The starting design was a nanobody (VHH) that lay along a strand of its target, a DUF6314 domain-containing protein from Paracoccaceae, and engaged it through CDR2, the neighbouring framework and CDR3.

Target sequence: MTAPQALSDFLGTWDIERRIDSDRPGQGGRFRGTATISARESGALYHEKGRLMLPDGTGFLAERRYHWSADGTGGIAVRFDDGRPFHRIGLGAPGARDDHLCAADMYRVAYGFSRWPLWQSRWQVTGPAKDYLMVSDYRRSAASDLS

Starting design: QVQLVESGGGLVQAGGSLRLSCAASGRTSEIGAFGWFRQAPGKEREIVGAIRLRGRDKYYADSVRGRVTISRDYAQNTVYLQMNSLKPEDTAVYYCAAGEGEFFFGPLFEEGYYYWGQGTQVTVSS

A model of the two together, with the target as the first chain:
């Protein structure tokens, strides 16, 4: 039950429970789904898919992809689908933090690994028109889907 | 500064398929998301689906879940809406929209879209 030491510790399928909290209209919600972290030639593909629910009960199928790769310094480089840098996950400790500035908006992430293989990401997003906290709880799926 | 032109609408029988296209031109580097909306006669305009360009986030309304796919051709600045298993209730004017996509669920709301196409009619007969 120790913190992850390598990208390979993340491989597999994860159940996600996510909440998005904000006082601003239209910026809250809940998401339930899965993330599959699958080995590739140079790193892994992070692919999440699930259902997003807004406070008024409106629901959406939502999915997103990132590329994860070992960065040679004991961490994971997370990149957008087009290869541009997004952020880094430092490994070997109970948590990791990073920032990503996009225009006038600041995306601050904190990862929590102290209850591994239960783990969490927290995104604080602030900017002129944005102010929300997105918390995602991950747990290994009970059954692995190999298809 | 961005122009969006929809095409691919028309008359189709129930159960059929259509592929809508949205060609973007002008200052497209400002675009972070594309959305497909529809408005049926006498109803409010509603989102069908959206794609956030960074991270390739995709969103599909429950009313069309499993029947539509959004894709993008980066070389032609074109976004597609593939619609399958069409039903008479899918009859509507379909609009392509473009805007900022930096916000995780921002592409779900009309307020995040600054550029809109003129619309293309889809009619599904029984």
């Amino acid at each position: 039950m120790t913190a992850p030491q390598a990208l390979s510790d993340f491989l597999g399928t994860w159940d996600i429970e996510r909440r998005i909290d904000s006082d601003r209209p239209g910026q809250g919600g809940r998401f339930r789904g899965t993330a599959t972290i699958s080995a590739r030639e140079s790193g892994a593909l992070y692919h999440e898919k699930g259902r997003l629910m807004l406070p008024d009960g409106t629901g959406f199928l939502a999915e997103r992809r990132y590329h994860w790769s070992a960065d040679g310094t004991g961490g994971i480089a997370v990149r957008f689908d087009d290869g541009r840098p997004f952020h880094r996950i430092g490994l070997g400790a109970p948590g990791a933090r990073d920032d990503h500035l996009c225009a006038a908006d600041m995306y601050r992430v904190a990862y929590g690994f102290s209850r591994w293989p239960l783990w969490q990401s927290r995104w604080q997003v602030t900017g002129p028109a944005k102010d929300y906290l997105m918390v995602s709880d991950y747990r290994r799926s009970a059954a692995s889907d190999l298809s | 500064q961005v122009q969006l032109v929809e095409s691919g609408g028309g008359l189709v029988q129930a159960g059929g398929s259509l592929r809508l296209s949205c060609a973007a031109s002008g200052r497209t580097s400002e675009i972070g998301a594309f959305g497909w909306f529809r408005q049926a006669p006498g109803k409010e305009r509603e989102i069908v689906g959206a794609i956030r360009l960074r991270g390739r986030d995709k969103y599909y309304a429950d009313s069309v879940r499993g029947r539509v796919t959004i894709s993008r051709d980066y070389a032609q600045n074109t976004v597609y809406l593939q619609m399958n298993s069409l039903k008479p209730e899918d009859t509507a004017v379909y609009y392509c929209a473009a805007g900022e996509g930096e916000f995780f669920f921002g592409p779900l709301f009309e307020e995040g879209y600054y550029y809109w196409g003129q619309g293309t009619q889809v009619t599904v007969s029984s």

All structures and binding outcomes described here came from computation, with no experimental measurement behind them. Residues are numbered sequentially along each chain, not by an antibody scheme.

Binder K58 and Y60 paired with target E63 and L61 through backbone hydrogen bonds, while binder I47, A61 and L108 gathered around target F60. Salt bridges joined binder R56 to target D81 and binder D62 to target R51. In CDR3, F103, F104, F105 and F109 covered a largely hydrophobic surface that included target I20, L54, Y132 and M134.

The first mutant, D57T in CDR2, ranked higher than the start and became the current lead. The aspartate had rested against target R64, whereas threonine only grazed target A62, E63 and R64. The pose shifted, giving hydrogen bonds from binder R52 to target Y132 and from the binder G55 backbone to target Y66, and easing a like-charge approach between binder R54 and target R84. The benefit probably came from this repositioning.

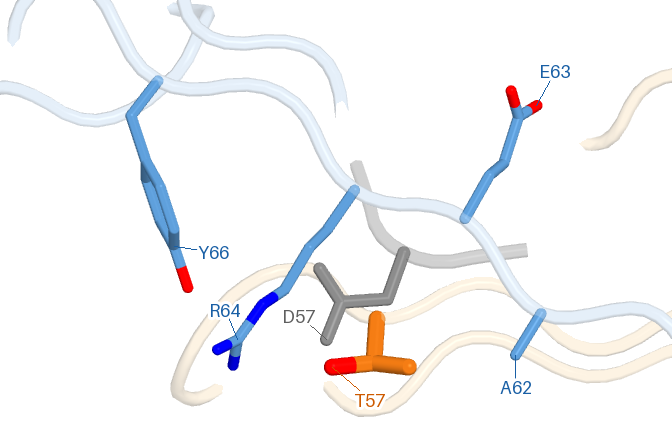
D57T near target A62, E63, R64 and Y66, with the old side chain in gray, the new one in orange and target residues in blue. Here and below, any dashes link polar atoms that lie close in one sampled model; the text goes by what most predictions agree on, which may be fewer bonds.

With R54W and R56H in CDR2 and G106Y and L108G in CDR3, predicted binding was far weaker, and the lead was kept. No reliable pose emerged. In the lead, binder R54 had hydrogen-bonded to target H100, binder R56 had formed salt bridges with target D81 and D82, and binder L108 had covered target L54 and F60. Losing either the charge pairing or the hydrophobic cover could have been responsible.

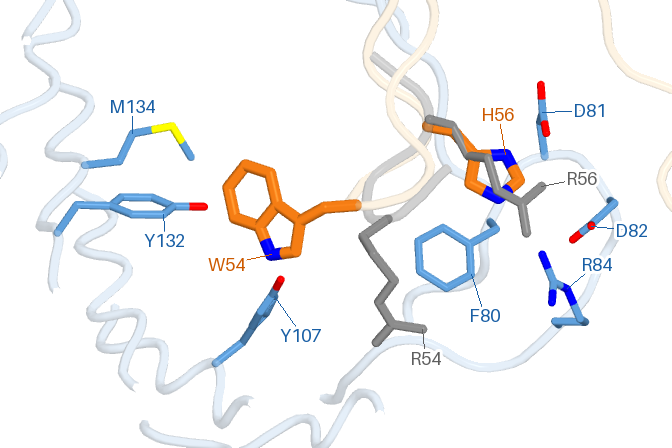
R56H and R54W, with target F80, D81, D82 and R84.

The combination G55Y, R56K, Y59A and E102F also ranked far lower and was dropped. It could not be placed with confidence. Lysine preserved the charge at binder position 56, but alanine removed a ring that had touched target L52, and tyrosine added bulk where the binder backbone had bonded to target Y66. The separate effects were unresolved.

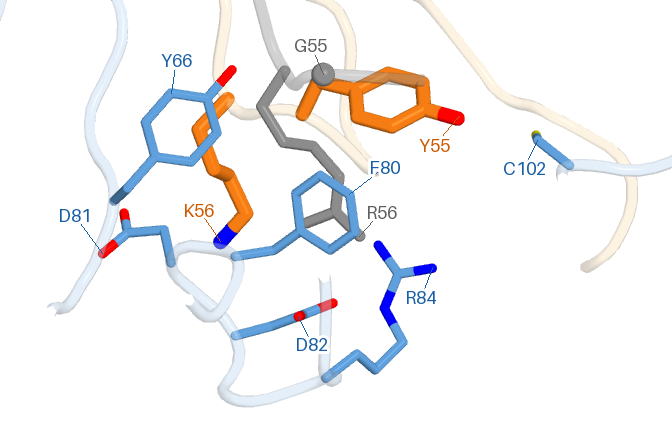
R56K and G55Y, with target Y66, F80, D81 and D82.

R54I and K58L in CDR2, together with G101R and G112N in CDR3, gave stronger predicted binding and were carried forward. In a shifted pose, binder position 54 exchanged target H100 and C102 for F80 and R84, neighbours that plausibly suited an uncharged side chain. Binder L58 kept the backbone bond to target E63, leaned against that residue and removed a positive charge near target R65. Binder R101 reached target C102 and made a backbone hydrogen bond to target K130, while binder N112 found no steady partner.

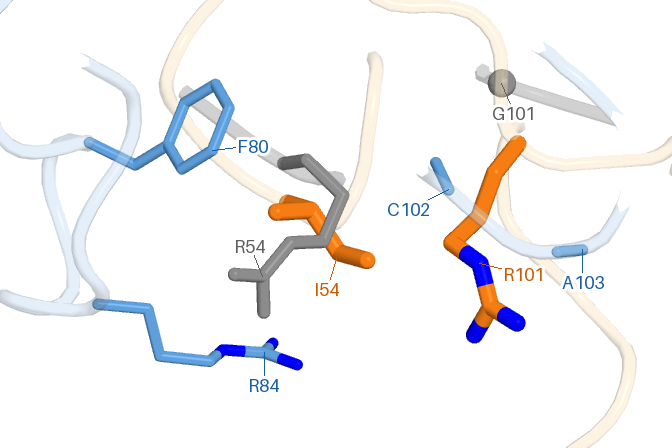
R54I and G101R near target F80, R84, C102 and A103, with the old binder superimposed on the new pose.

The single CDR3 mutation F104M was computed to be unfavorable and was not retained. Phenylalanine had contacted target R64, F86, Y107, W123, V125, Y132 and M134, of which methionine kept only Y132 and M134. In this pose, a flexible chain apparently filled the aromatic-rich site less well than a flat ring.

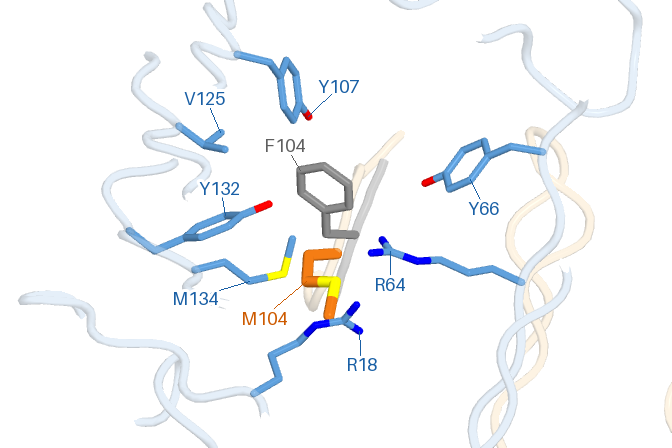
F104M among target R64, Y107, V125, Y132 and M134.

A mutant carrying E102G, F104Y and G106T, all in CDR3, ranked higher and became the current lead. Binder Y104 kept a ring against target R64 and M134, reached target I20 and L52, and hydrogen-bonded to target R18. Binder position 102 gave up its salt bridge with target K130 but bonded to target Y107 through its backbone, and binder T106 brushed target Y132. The salt bridge was thus dispensable in this combination, although no one mutation could be credited with the gain.

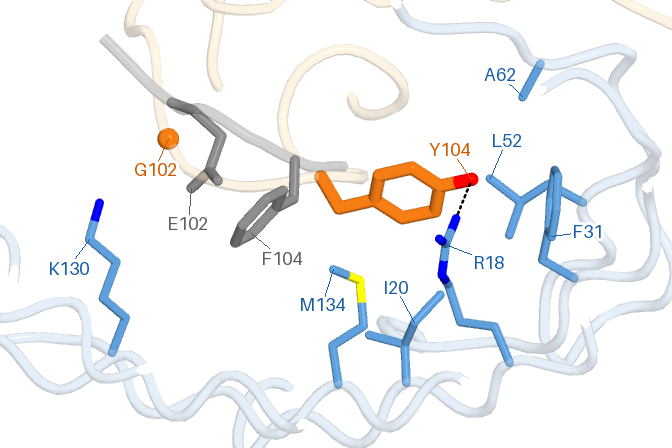
F104Y and E102G, with target R18, I20, L52, K130 and M134.

Predicted binding was much weaker for G55D, Y59D and N112L, so the lead stood. The mutant had no dependable pose. Binder G55 had lain near target D81, where an aspartate might be repelled, and binder Y59 had covered target L52 and A62, a nonpolar patch ill suited to a carboxylate. Binder N112 had made only slight contact with target R24.

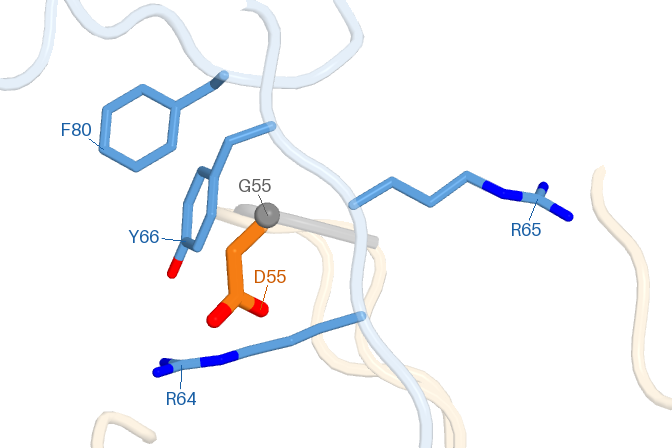
G55D near target R64, R65, Y66 and F80, with the mutant superimposed on the earlier pose.

L53D and Y59E in CDR2, combined with E100L and Y104T in CDR3, ranked lower and were discarded. The pose moved, and binder E59 only skimmed the target strand. Binder T104 made a backbone hydrogen bond to target R64 but lacked the tyrosine's packing and its bond to target R18. Binder D53 and L100 offered little contact in return, so reduced nonpolar packing was a plausible cause.

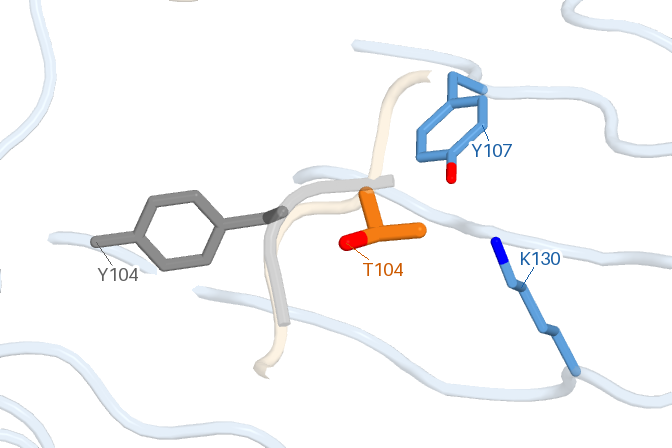
Y104T with target Y107 and K130, the old binder overlaid on the new pose.

The CDR3 set G99A, F103S, Y104N and Y114F was computed to be favorable and became the current lead. Binder F103 and Y104 had both been well packed, yet S103 merely grazed target D23 and N104 target Y132. Binder positions 99 and 114 had no steady contact before or after. As the pose shifted, binder I54 met target Y107, binder G55 regained its backbone bond to target Y66, and binder R56 settled against target F80. The mutated residues' own contacts did not explain the gain, but a less bulky CDR3 may have let CDR2 seat better.

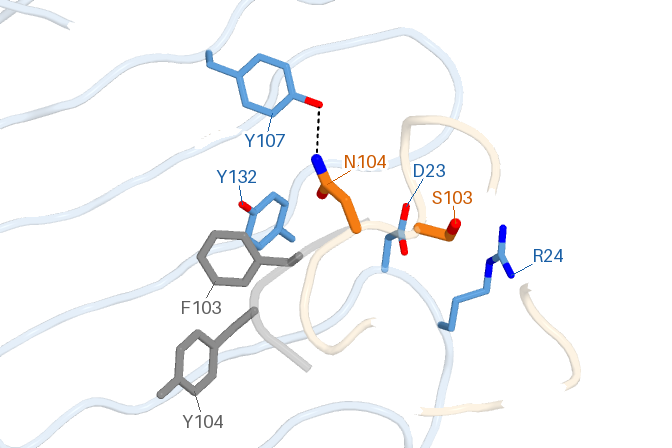
Y104N and F103S near target D23, R24, Y107 and Y132, with the old binder overlaid on the new pose.

Introducing G55A, F105L, T106N and L108P made predicted binding far weaker, and none was kept. Binder A55 and N106 preserved the hydrogen bonds to target Y66 and Q27, respectively. Binder position 105 moved from target I20 to Y107, and binder P108 held target F60 but lost L54. These modest changes did not fully account for so large a drop, although proline may have strained the loop.

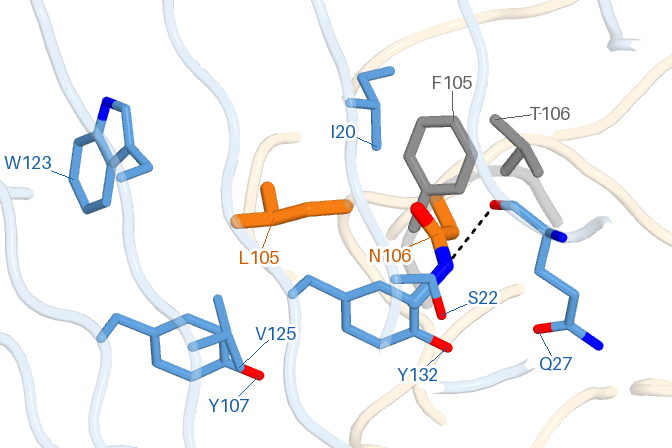
F105L and T106N, with target I20, Q27, Y107 and Y132.

R52A, alone in CDR2, left predicted binding about the same and was not adopted. Neither arginine nor alanine touched the target steadily, consistent with a side chain that contributed little in this pose.

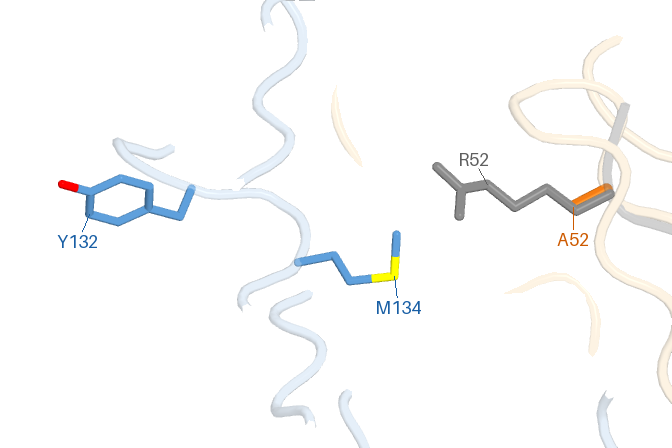
R52A, with target Y132 and M134.

Another single CDR2 mutation, Y59G, ranked far below the current lead, which was retained. Tyrosine had lain across target L52 and A62, and without it no pose could be trusted. The result isolated binder position 59 as important. Glycine probably both removed that packing and loosened the backbone between the strand-pairing binder residues L58 and Y60.

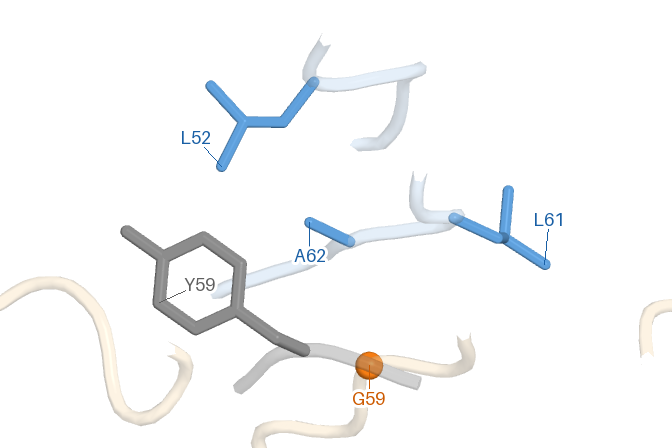
Y59G beside target L52, L61 and A62.

Y59V, with S103I, T106L and F109Q in CDR3, was computed to be strongly unfavorable and was set aside. In an altered pose, binder V59 touched target F60 and A62, but none of the new CDR3 residues held a steady contact. Gone were the hydrogen bond from binder T106 to the target Q27 backbone and the packing of binder F109 against target Q27 and L54, suggesting that this part of the loop had lost its hold.

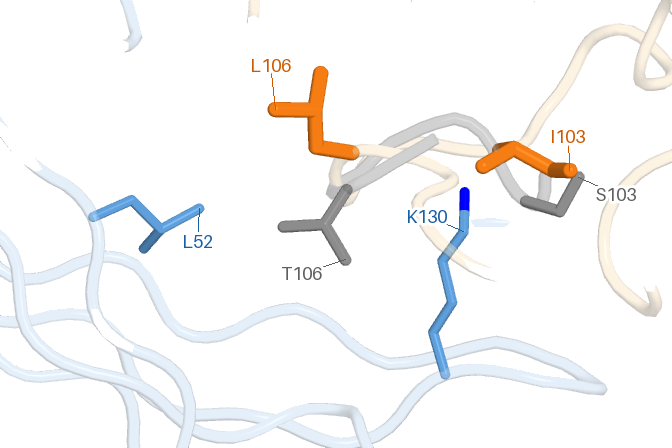
S103I and T106L with target L52 and K130, the old binder superimposed on the new pose.

The mutant with I54R, F109E and N112F ranked much lower, leaving the lead unchanged. The pose shifted, and binder R54 hydrogen-bonded to target H100 but brought its charge close to target R84. Binder E109 lost the packing on target Q27 and L54, and binder F112 lost the hydrogen bonds that asparagine had made to target R24 and Q27. Repulsion and the CDR3 losses may both have contributed.

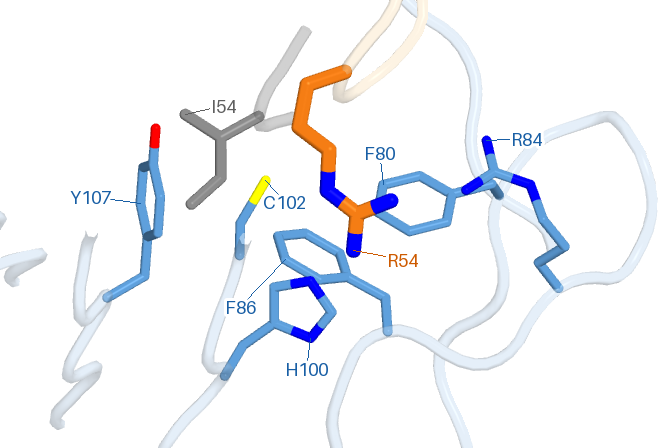
I54R among target F80, R84, H100, C102 and Y107.

For G55A, L58P and Y59F in CDR2, predicted binding was far weaker, and the lead again stood. No convincing pose was found. Proline lacks an amide hydrogen and fits poorly in strands, so it may have disrupted the backbone pairing with target E63. The added methyl at binder position 55 and the missing hydroxyl at 59 could not be judged separately.

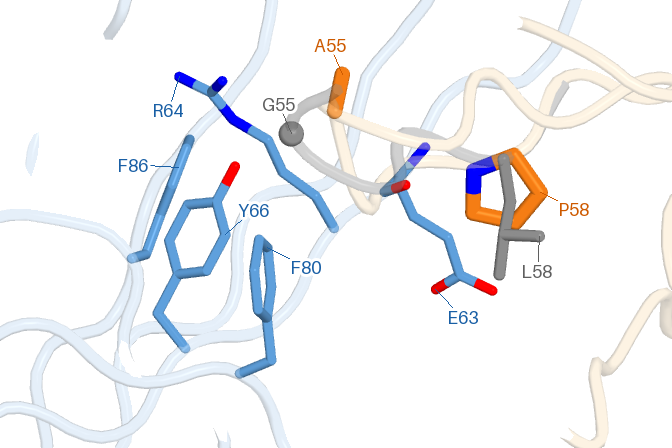
G55A and L58P near target E63, R64, Y66 and F80, with the mutant overlaid on the earlier pose.

The best design overall was the lead established by G99A, F103S, Y104N and Y114F, and it ranked far higher than the start, with a confidently modelled interface. Relative to the starting sequence, it carried R54I, D57T, K58L, G99A, G101R, E102G, F103S, F104N, G106T, G112N and Y114F.

Final design: QVQLVESGGGLVQAGGSLRLSCAASGRTSEIGAFGWFRQAPGKEREIVGAIRLIGRTLYYADSVRGRVTISRDYAQNTVYLQMNSLKPEDTAVYYCAAAERGSNFTPLFEENYFYWGQGTQVTVSS

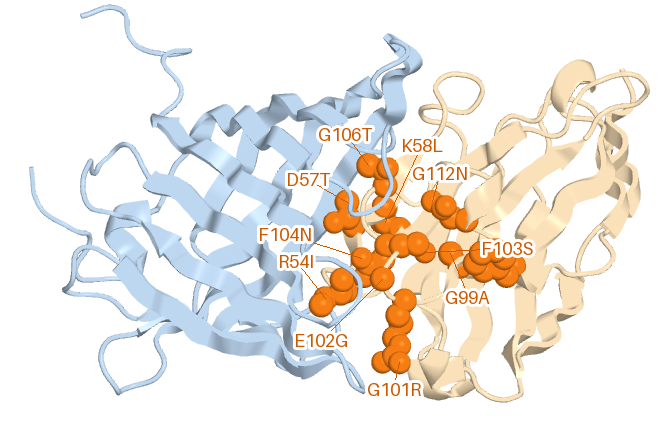
The whole final complex, with the target in pale blue, the binder in pale orange and side chains that differ from the start as orange spheres.

Taken together, the predictions favored a binder whose backbone at positions 58 and 60 paired with target E63 and L61, with a tyrosine at 59 covering target L52 and A62. That tyrosine was the best-supported requirement, since every mutant replacing it ranked lower, including one with no other change. Around it, the favored design had a hydrophobic residue at 54 against target Y107, glycine at 55 bonding to target Y66, and arginine at 56 paired with target D82. The framework contacts of binder I47 and A61 with target F60, and of binder D62 with target R51, were present but never tested by mutation.

In CDR3, the predictions favored hydrophobic F105, L108 and F109 over target I20, L54 and F60, and polar T106, E111 and N112 bonding to the target loop at R24 and Q27, though none was tested alone. A ring at binder position 104 helped in one pose, but small polar residues at 103 and 104 served in the final one. The changes to avoid, judged mostly from combined mutations, were replacing binder Y59, adding a side chain at 55, putting proline at 58 or 108, making 109 polar or charged, and returning a positive charge to position 54 beside target R84.